Target, an SRPBCC family protein from bacteria: MTITVSEEINAPREHIWNIITDIDSWADTISGIVSIEVIDRPDTGLVGMKWREKRVLFGKEAVETMWISAAEPNSWYETTAENHGAVYSTRVSLDDSNHKVILTMSFSATPTTLISKIMSLMSFMFNGTLRKMLQNDLADIRKIAEIR

Starting antibody Fv, with heavy (HC) and light (LC) chains each numbered sequentially: VH: QVQLQQSDAELVKPGASVKISCKASGYTFTRYNMHWAKQKPEQGLEWIGYIIPSYGETKYNEKFKGKATLTADKSSSTAYMQLNSLTSEDSAVYFCKRRKFGHWGQGTTLTVSS VL: DIQMTQSPASLSVSVGETVTITCRASENINNRLAWYQQKQGKSPQLLVYAAKILADGVPSRFSGSGSGTQYSLKINSLQSEDFGSYYCQHDDPTALTFGGGTRLEIK

Computed backbone of the complex, before any changes:
């Protein structure tokens, strides 16, 4: 299951990159994030950054532990979360198009147990809500990027 | 537990400046922007602006540009708001708060009186 | 800039009644709205965030609702401790915007 959303941002690529990788500002940049608790911070680069992220999902607070599993500076990074029986990945990427920058988020879930594979067949019922959440996250990032 | 402790009430003369402090504890100070709000007696709340403690970057409500100056000291986990050229219109209670939910300082009363 | 219009400005009611306070945003705010209660001389206290999530320790007689540009705080079976001022607040990454407030007075 994959959900992809994009936003065109009128700001320099490097500026957008700094915003989307600045974990210390995420809770204030992204309205959907209630709080961030950093667990591990790598000595260099992004890979290995690990945090707990609290959000409001489906009318309730939810907490996930996430980490950056791969990255290419100024281009993309990938976050991973594991929740009993599934691996969740989000690819966050920047592309140039017609003198503007396209920020794309691609969320995917890969079930790893039989129970989670059965539950993934039900996921289409929630895709609209998840897409809206991701779209709202991108809108927040665009606002910040275009005025800071 | 998150706590925002503000400095004591101030009584000052017109034309003076004042600096109000907001000391944060119970969380990582650099992870959250610090907002400030003004409340005149028996009136509503006005947003003044915020500071990003990690970078010292600020954003102001246009009404308060030139009136308020926001700073932060990471080593003491303290945010500051300086108010300049005080008039009686600046008499109010001033609050610091975090954006995310329910974390307000106790307020600092400023009285500008000749 | 987003404007928040809160009504009524004041309300005088009896204990046991049901009260509804409304807040209208000048554009869609995607449920990014909080409600606060403020007693005289105190800092505001969070009642509701994300339009409808009740904060910890807040009595269930309080509820938030709405979407888009229209939001409401409802107080069922009003208690004497509920008098005070109420504010809505839009929660945006670039600014905070407060409603004008509602003074709730007990008859």
């Amino acid at each position: 299951m994959t959900i992809t959303v994009s936003e065109e941002i009128n700001a320099p690529r490097e500026h957008i990159w700094n915003i989307i990788t600045d974990i210390d500002s995420w809770a204030d940049t992204i309205s959907g994030i209630v709080s961030i608790e950093v667990i591990d911070r790598p000595d260099t680069g992004l890979v290995g950054m690990k945090w707990r992220e609290k959000r409001v999902l489906f009318g309730k607070e939810a907490v996930e532990t996430m980490w950056i599993s791969a990255a290419e500076p100024n281009s993309w990074y990938e976050t991973t979360a594991e929740n009993h029986g599934a691996v969740y990945s989000t690819r966050v990427s920047l592309d140039d198009s017609n003198h503007k920058v396209i920020l794309t988020m691609s969320f995917s879930a890969t079930p790893t147990t039989l129970i989670s594979k059965i539950m993934s067949l039900m996921s289409f019922m929630f895709n609209g809500t998840l897409r809206k959440m991701l779209q709202n996250d991108l809108a927040d990032i665009r606002k910040i990027a275009e005025i800071r | 537990q998150v706590q925002l402790q503000q400095s004591d009430a101030e009584l000052v003369k017109p034309g003076a400046s004042v600096k109000i402090s907001c000391k944060a504890s119970g969380y990582t100070f650099t992870r959250y922007n610090m907002h400030w709000a003004k409340q005149k007696p028996e009136q509503g709340l006005e947003w003044i602006g915020y500071i990003i403690p990690s970078y010292g970057e600020t954003k102001y409500n246009e009404k308060f540009k030139g009136k308020a100056t926001l700073t932060a000291d990471k080593s003491s986990s303290t945010a500051y708001m300086q108010l300049n050229s005080l008039t009686s219109e600046d008499s109010a209670v001033y609050f610091c708060k975090r954006r995310k939910f329910g974390h307000w300082g106790q307020g600092t009363t400023l009285t500008v009186s000749s | 800039d987003i404007q928040m219009t809160q009504s009524p400005a004041s309300l005088s009611v009896s204990v046991g009644e049901t009260v509804t306070i409304t807040c209208r945003a000048s554009e869609n705010i995607n449920n990014r709205l909080a409600w606060y209660q403020q007693k005289q001389g105190k800092s505001p206290q969070l009642l509701v965030y994300a339009a409808k999530i009740l904060a910890d320790g807040v009595p269930s007689r309080f509820s938030g609702s709405g979407s888009g540009t229209q939001y409401s705080l409802k107080i069922n079976s009003l208690q004497s401790e509920d008098f005070g001022s109420y504010y809505c607040q839009h929660d945006d990454p670039t600014a905070l915007t407060f409603g004008g407030g509602t003074r709730l007075e007990i008859k």

Every structure and outcome here comes from a prediction model, and nothing has been measured.

## Round 1: HC 31, 99 and 100

The edits are HC R31->N/R99->Y/K100->E. HC R31 forms a salt bridge with target D24, HC R99 hydrogen-bonds to target D28 and S31, and HC K100 bonds to the target backbone at A27, I30, S31 and I33.

The set is expected to reduce affinity sharply, so the starting design remains the incumbent. The variant cannot be placed reliably on the target. Glutamate is probably a poor substitute for a lysine that donates hydrogen bonds to backbone carbonyls, but the three effects cannot be separated.

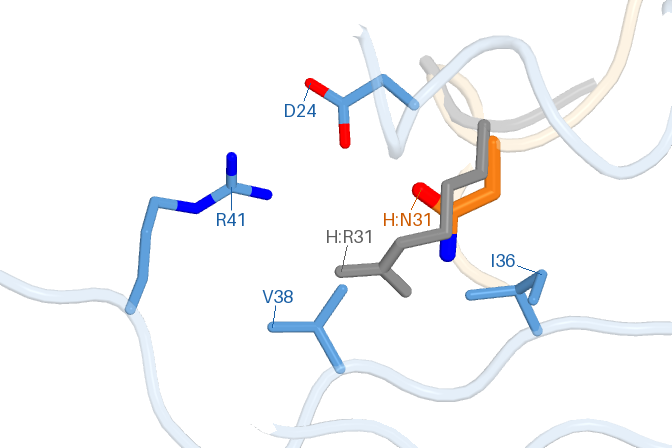
HC R31->N overlaid on the earlier pose, with the old side chain gray, the new one orange and target D24, V38 and R41 blue. These views use one predicted model apiece and draw its polar contacts as dashes; some don't hold up in repeat predictions, and the text doesn't count them.

## Round 2: LC 93

LC P93->K replaces a CDR-L3 proline that rests against target T29, D140 and I144. This is expected to reduce affinity greatly, and the proline stays. No dependable pose emerges, though a compact ring plausibly fits against these helical residues better than a long, charged chain.

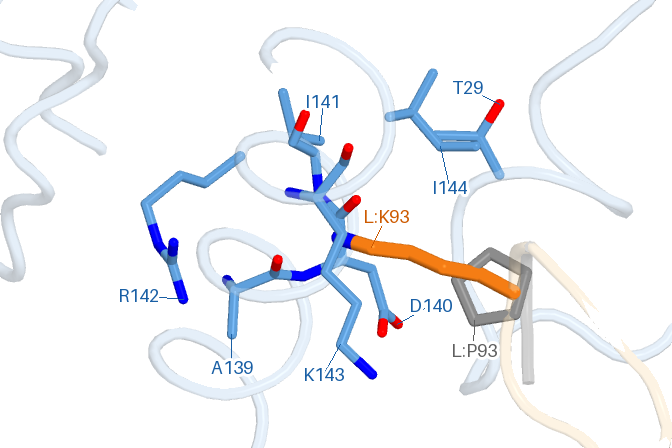
LC P93->K overlaid on the earlier pose, near target T29, D140, K143 and I144.

## Round 3: LC 92

LC D92->Y puts an aromatic ring in place of the CDR-L3 aspartate that pairs with target K143. A large reduction in affinity is expected, and the edit is dropped. The variant's position is too uncertain to assign contacts. The lost charge, the added bulk or both could be responsible.

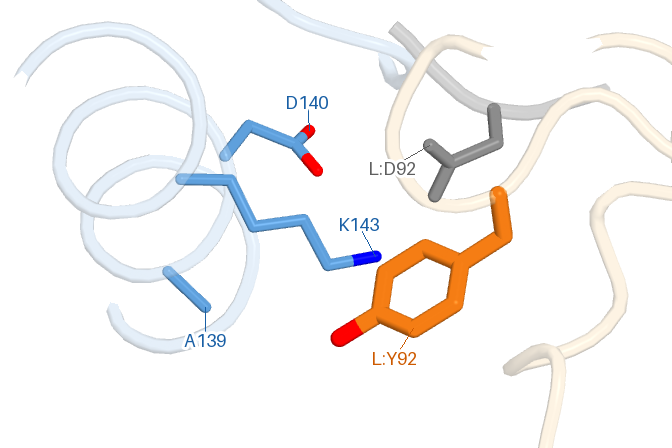
LC D92->Y overlaid on the earlier pose, near target D140 and K143.

## Round 4: HC 57

HC E57->A shortens a CDR-H2 glutamate that only grazes target R148. The edit is expected to enhance affinity, and the variant becomes the incumbent.

Alanine is just as marginal a contact. Elsewhere, HC N33 gains a hydrogen bond to target D28, and HC Y55 meets target H15. The benefit may be indirect, with a smaller side chain letting neighbouring residues settle.

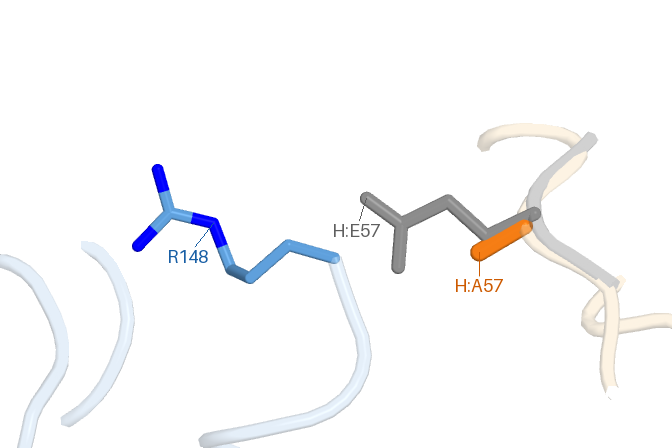
HC E57->A beside target R148, with the old binder overlaid on the new pose.

## Round 5: LC 94

LC T94->L changes a CDR-L3 threonine lying against target K143 and I147. It is expected to reduce affinity and is not kept. Leucine reaches the same two residues, but HC Y55 loses its packing with target H15, as does HC K100 with target S31. The larger side chain may shift the binder's seating without earning a new partner.

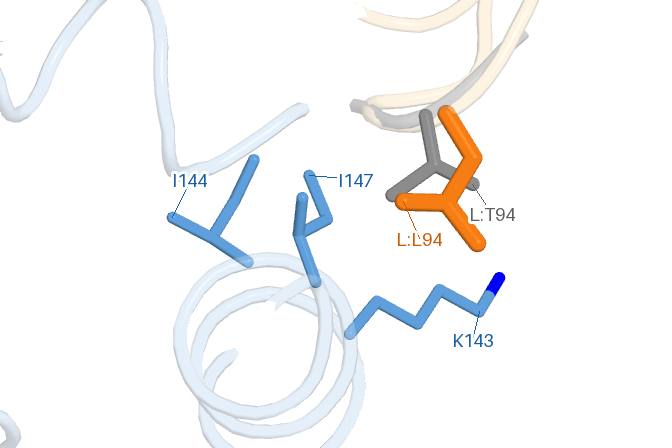
LC T94->L with target K143, I144 and I147.

## Round 6: HC 52

HC I52->F enlarges a CDR-H2 residue that has no consistent target contact in the incumbent. Enhanced affinity is expected, so the edit is carried forward.

The ring lies against target R148, and the gain probably reflects how well an aromatic face suits arginine's flat charged group. Nearby, HC R31 switches its salt bridge from target D24 to D22 and is no longer close to the like charge of target R41, while HC N33 loses a hydrogen bond to target D28.

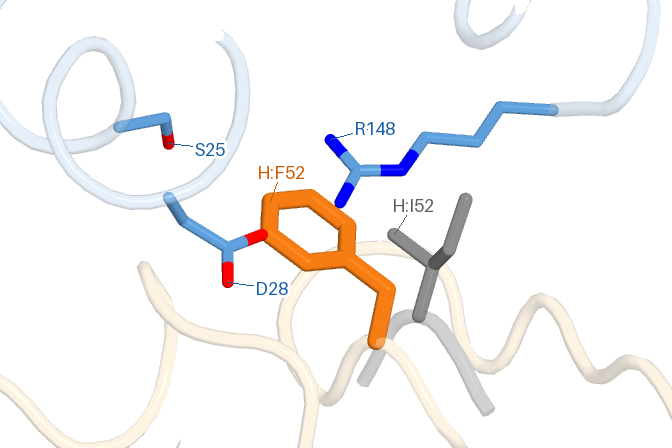
HC I52->F with target S25, D28 and R148.

## Round 7: LC 92

LC D92->V replaces the aspartate, which bridges to target K143 but also sits near the acidic target D140. The change is expected to reduce affinity severely, and the incumbent stands. The variant has no trustworthy pose. Since small valine fares badly just as tyrosine does, the missing negative charge is a likelier cause than bulk.

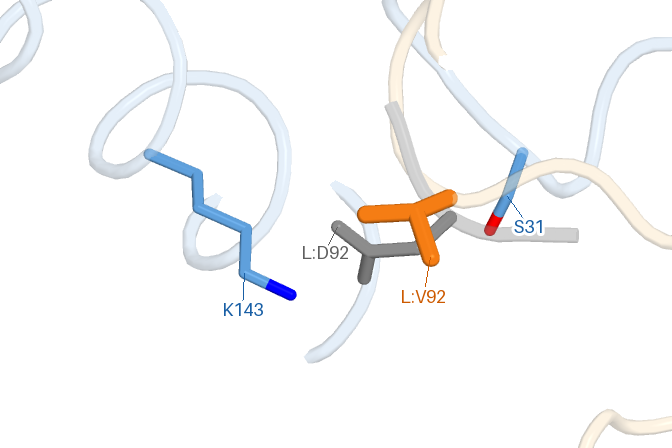
LC D92->V with target S31 and K143.

## Round 8: LC 32

LC R32->G removes a CDR-L1 side chain that touches target S31 and forms a salt bridge with target D140. This is expected to reduce affinity greatly and is discarded.

Glycine holds no lasting contact, although LC N30 gains a hydrogen bond to target N136. The lost contacts may matter, but glycine could also loosen the loop, so the result does not show that arginine itself is required.

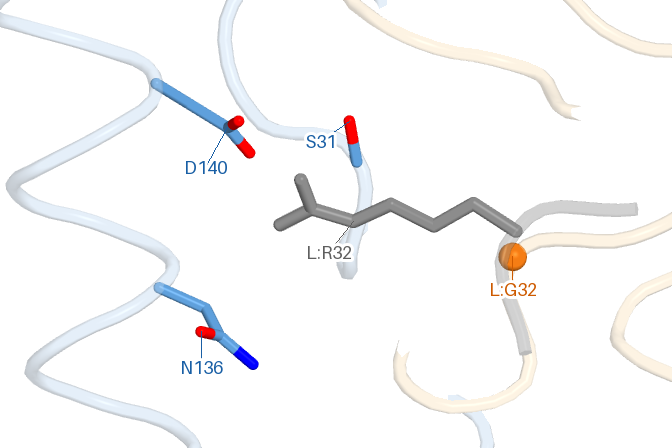
LC R32->G with target S31, N136 and D140.

## Round 9: LC 49

LC Y49->W alters a framework tyrosine that touches target V34 and hydrogen-bonds to target E61. Reduced affinity is expected, and tyrosine is retained. Tryptophan covers the target's strand residues V34, V56 and E61, but the hydrogen bond disappears and LC A50 loses contact with target V56. Broader packing apparently does not repay those losses.

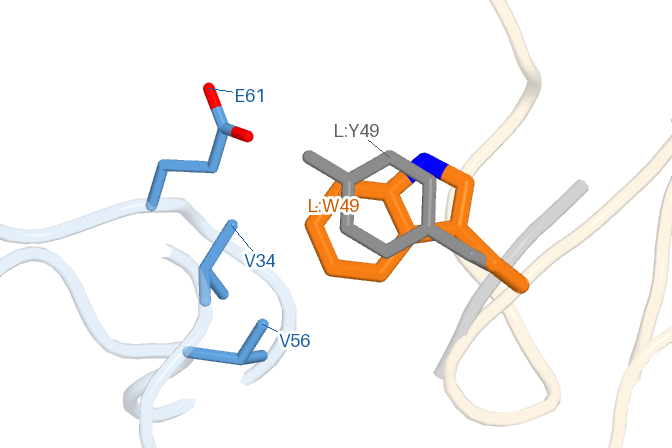
LC Y49->W with target V34, V56 and E61.

## Round 10: HC 31

HC R31->D reverses the charge of a CDR-H1 residue that contacts target D22, D24 and S25, with a salt bridge to the first. The edit is expected to enhance affinity and joins the incumbent.

The aspartate touches target D24 and makes a backbone hydrogen bond to target S25. HC K100 also gains packing with target A27, and LC P93 with target T29. Charge does not explain the gain, since the new acid lies near target D22 and D24. A shorter side chain may allow a closer fit that outweighs the repulsion.

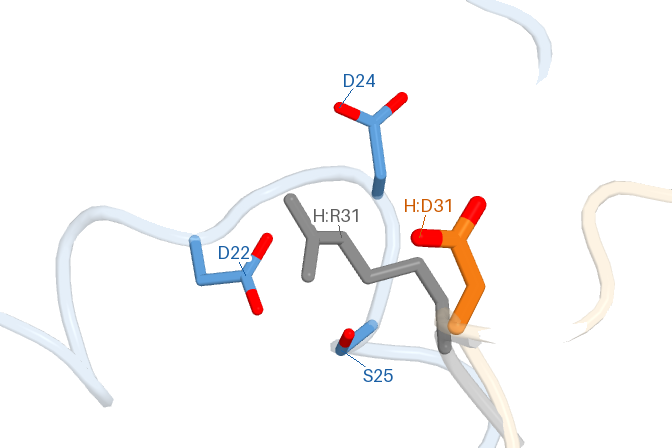
HC R31->D with target D22, D24 and S25.

## Round 11: LC 92

LC D92->E lengthens the acid paired with target K143 by one carbon. Affinity is expected to stay about the same, and the incumbent keeps aspartate. Glutamate preserves the salt bridge, which supports the view that charge matters more here than exact length.

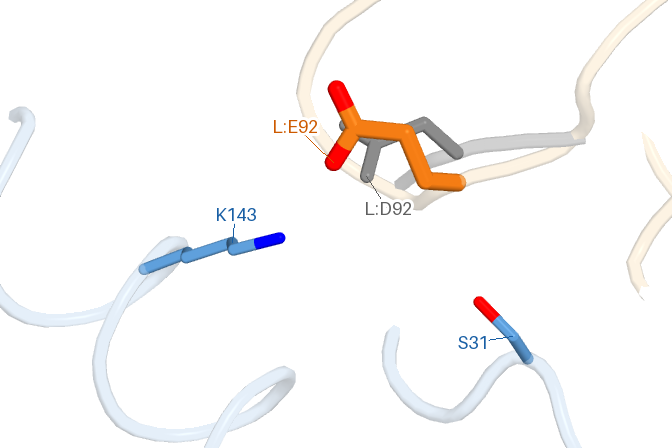
LC D92->E with target S31 and K143.

## Round 12: HC 55 and 100, LC 30

This round combines HC Y55->F/K100->H with LC N30->S. HC Y55 lies against target H15 and R148, HC K100 bonds to the target backbone at A27, I30 and I33, and LC N30 brushes target K132 and N136.

Together they are expected to reduce affinity sharply, and none is kept. HC F55 retains both partners, while LC S30 has no regular contact. HC H100 keeps only the bond to target A27 out of the three. Histidine probably cannot match lysine's reach to several carbonyls, although that edit is not tested alone.

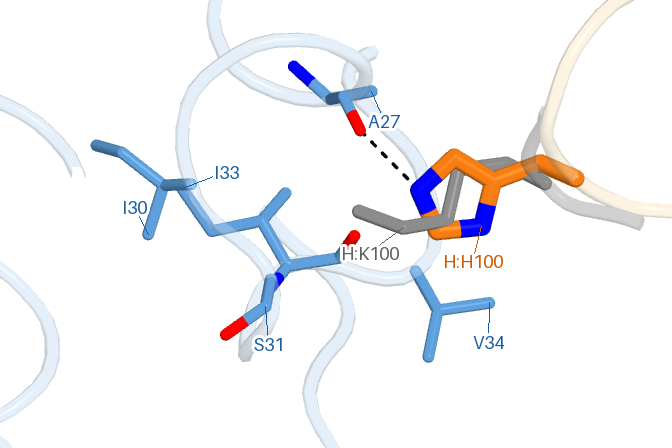
HC K100->H with target A27, I30, S31 and I33.

## Round 13: LC 28, 92 and 94

The edits are LC N28->Q/D92->Q/T94->Y. LC N28 skims target K132, LC D92 pairs with target K143, and LC T94 sits against target K143, I144 and I147.

A steep reduction in affinity is expected, leaving the incumbent in place. LC Q28 remains peripheral, LC Q92 loses the salt bridge, and LC Y94 touches only target K143. Both the neutralized acid and the enlarged LC 94 echo earlier unfavorable edits, so they may share the cost.

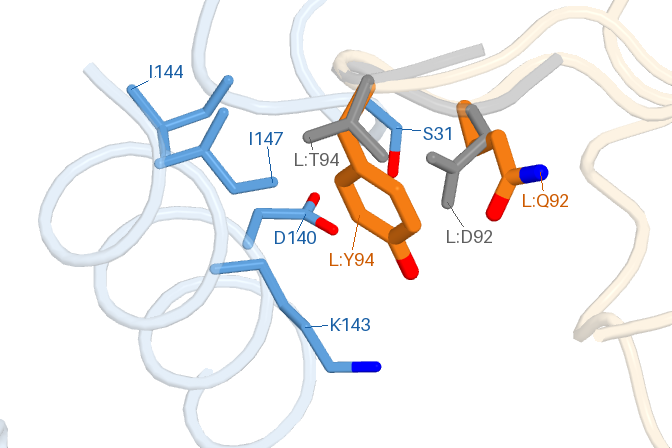
LC D92->Q/T94->Y with target D140, K143, I144 and I147.

## Round 14: HC 32

HC Y32->I replaces a CDR-H1 ring that spans target A27 and D28. It is expected to reduce affinity greatly and is set aside. Isoleucine reaches only target D28. HC D31 also loses its backbone bond to target S25, and HC K59 and K100 lose packing with target I147 and S31 respectively. The tyrosine seems to help position the wider heavy-chain surface.

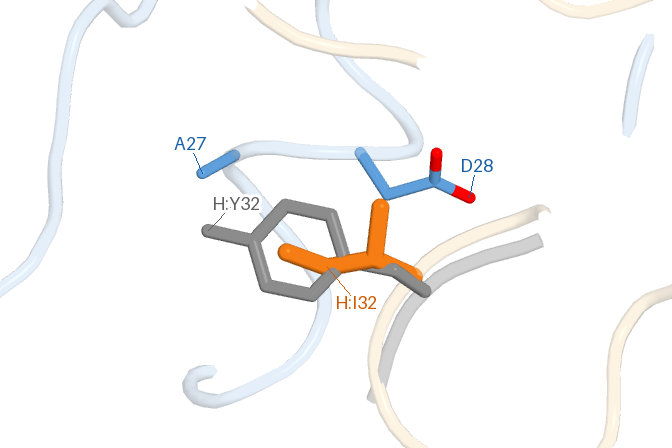
HC Y32->I with target A27 and D28.

## Round 15: HC 54 and 55, LC 32

HC S54->K/Y55->N is combined with LC R32->N. In CDR-H2, HC S54 has no stable contact and HC Y55 rests on target H15 and R148. LC R32 touches target S31 and bridges to target D140.

The combination is expected to enhance affinity, and all three edits enter the incumbent. HC K54 forms a salt bridge with target D22 and a hydrogen bond with target S25, while HC N55 bonds to the backbone of target R148. LC N32 gives up the salt bridge and only grazes target S31.

The new heavy-chain bonds plausibly drive the gain, but no single edit can be credited. In this setting, at least, the bridge to target D140 appears dispensable.

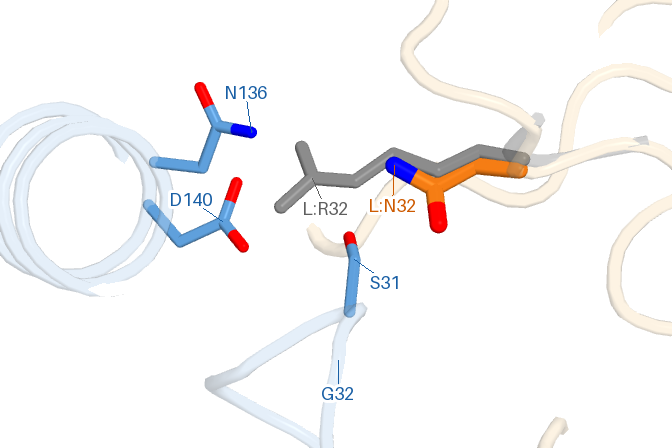
LC R32->N with target S31, N136 and D140.

## Round 16: HC 50

HC Y50->A removes a CDR-H2 ring in only faint contact with target I147 and R148. Little change in affinity is expected, and the edit is not adopted. Alanine makes no persistent contact, which suggests that the ring adds little to this interface.

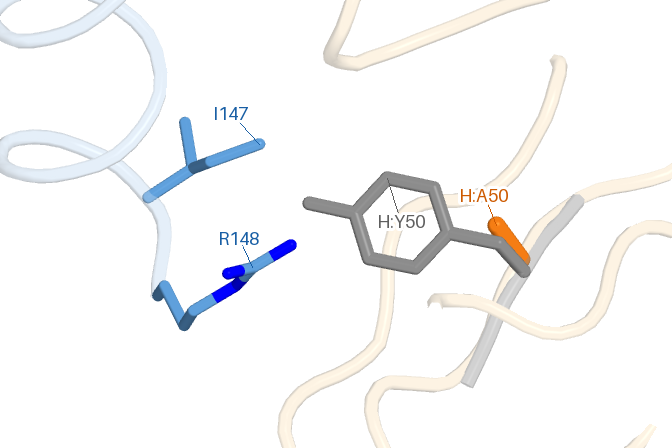
HC Y50->A with target I147 and R148.

## Round 17: HC 33, LC 95 and 96

HC N33->S accompanies LC A95->L/L96->W. HC N33 packs and hydrogen-bonds with target D28 and R148, while neither CDR-L3 residue engages the target consistently.

The set is expected to leave affinity essentially unchanged, so the incumbent stays. HC S33 bonds to target D28 through both backbone and side chain but loses target R148, and the larger light-chain residues still find no partner. Small gains and losses may cancel.

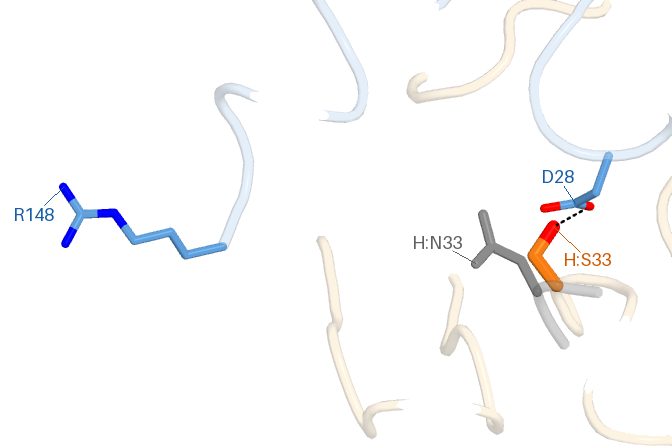
HC N33->S with target D28 and R148.

## The resulting design

The best design overall is the incumbent from round 15: VH: QVQLQQSDAELVKPGASVKISCKASGYTFTDYNMHWAKQKPEQGLEWIGYIFPKNGATKYNEKFKGKATLTADKSSSTAYMQLNSLTSEDSAVYFCKRRKFGHWGQGTTLTVSS VL: DIQMTQSPASLSVSVGETVTITCRASENINNNLAWYQQKQGKSPQLLVYAAKILADGVPSRFSGSGSGTQYSLKINSLQSEDFGSYYCQHDDPTALTFGGGTRLEIK

It carries HC R31->D/I52->F/S54->K/Y55->N/E57->A and LC R32->N. Together these are expected to enhance affinity greatly over the starting design, and the interface is predicted with confidence.

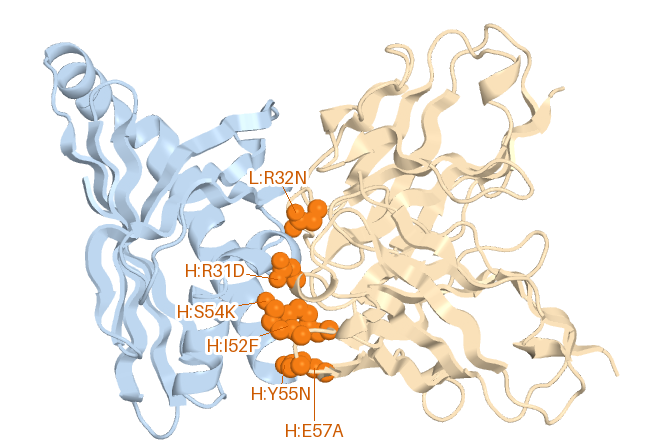
The final complex, with the target pale blue, the binder pale orange and the side chains that differ from the start as orange spheres.

## What the predictions favor

The modelled interface centres on target A27 to I33. Here the predictions favor tyrosine at HC 32 across target A27 and D28, with hydrogen bonds to the target backbone from HC R99 and K100. Those two basic residues look worth keeping, although they are changed only alongside other edits.

Near target R148, the predictions favor an aromatic ring at HC 52 and a small residue at HC 57. Beside the acidic target D22 and D24, aspartate at HC 31 does better than arginine, so charge matching alone can mislead. Lysine at HC 54 and asparagines at HC 55 and LC 32 are supported only as a group.

Along the target helix from D140 to I147, the preference is for an acid at LC 92 facing target K143, proline at LC 93 and a compact threonine at LC 94. On the strands, it is for tyrosine at LC 49, bonding to target E61. HC 33, HC 50, LC 95 and LC 96 tolerate the substitutions tried, with no predicted gain.

The predictions argue against neutralizing LC 92, placing lysine at LC 93, enlarging LC 49 or LC 94, removing the ring at HC 32, or cutting LC 32 down to glycine.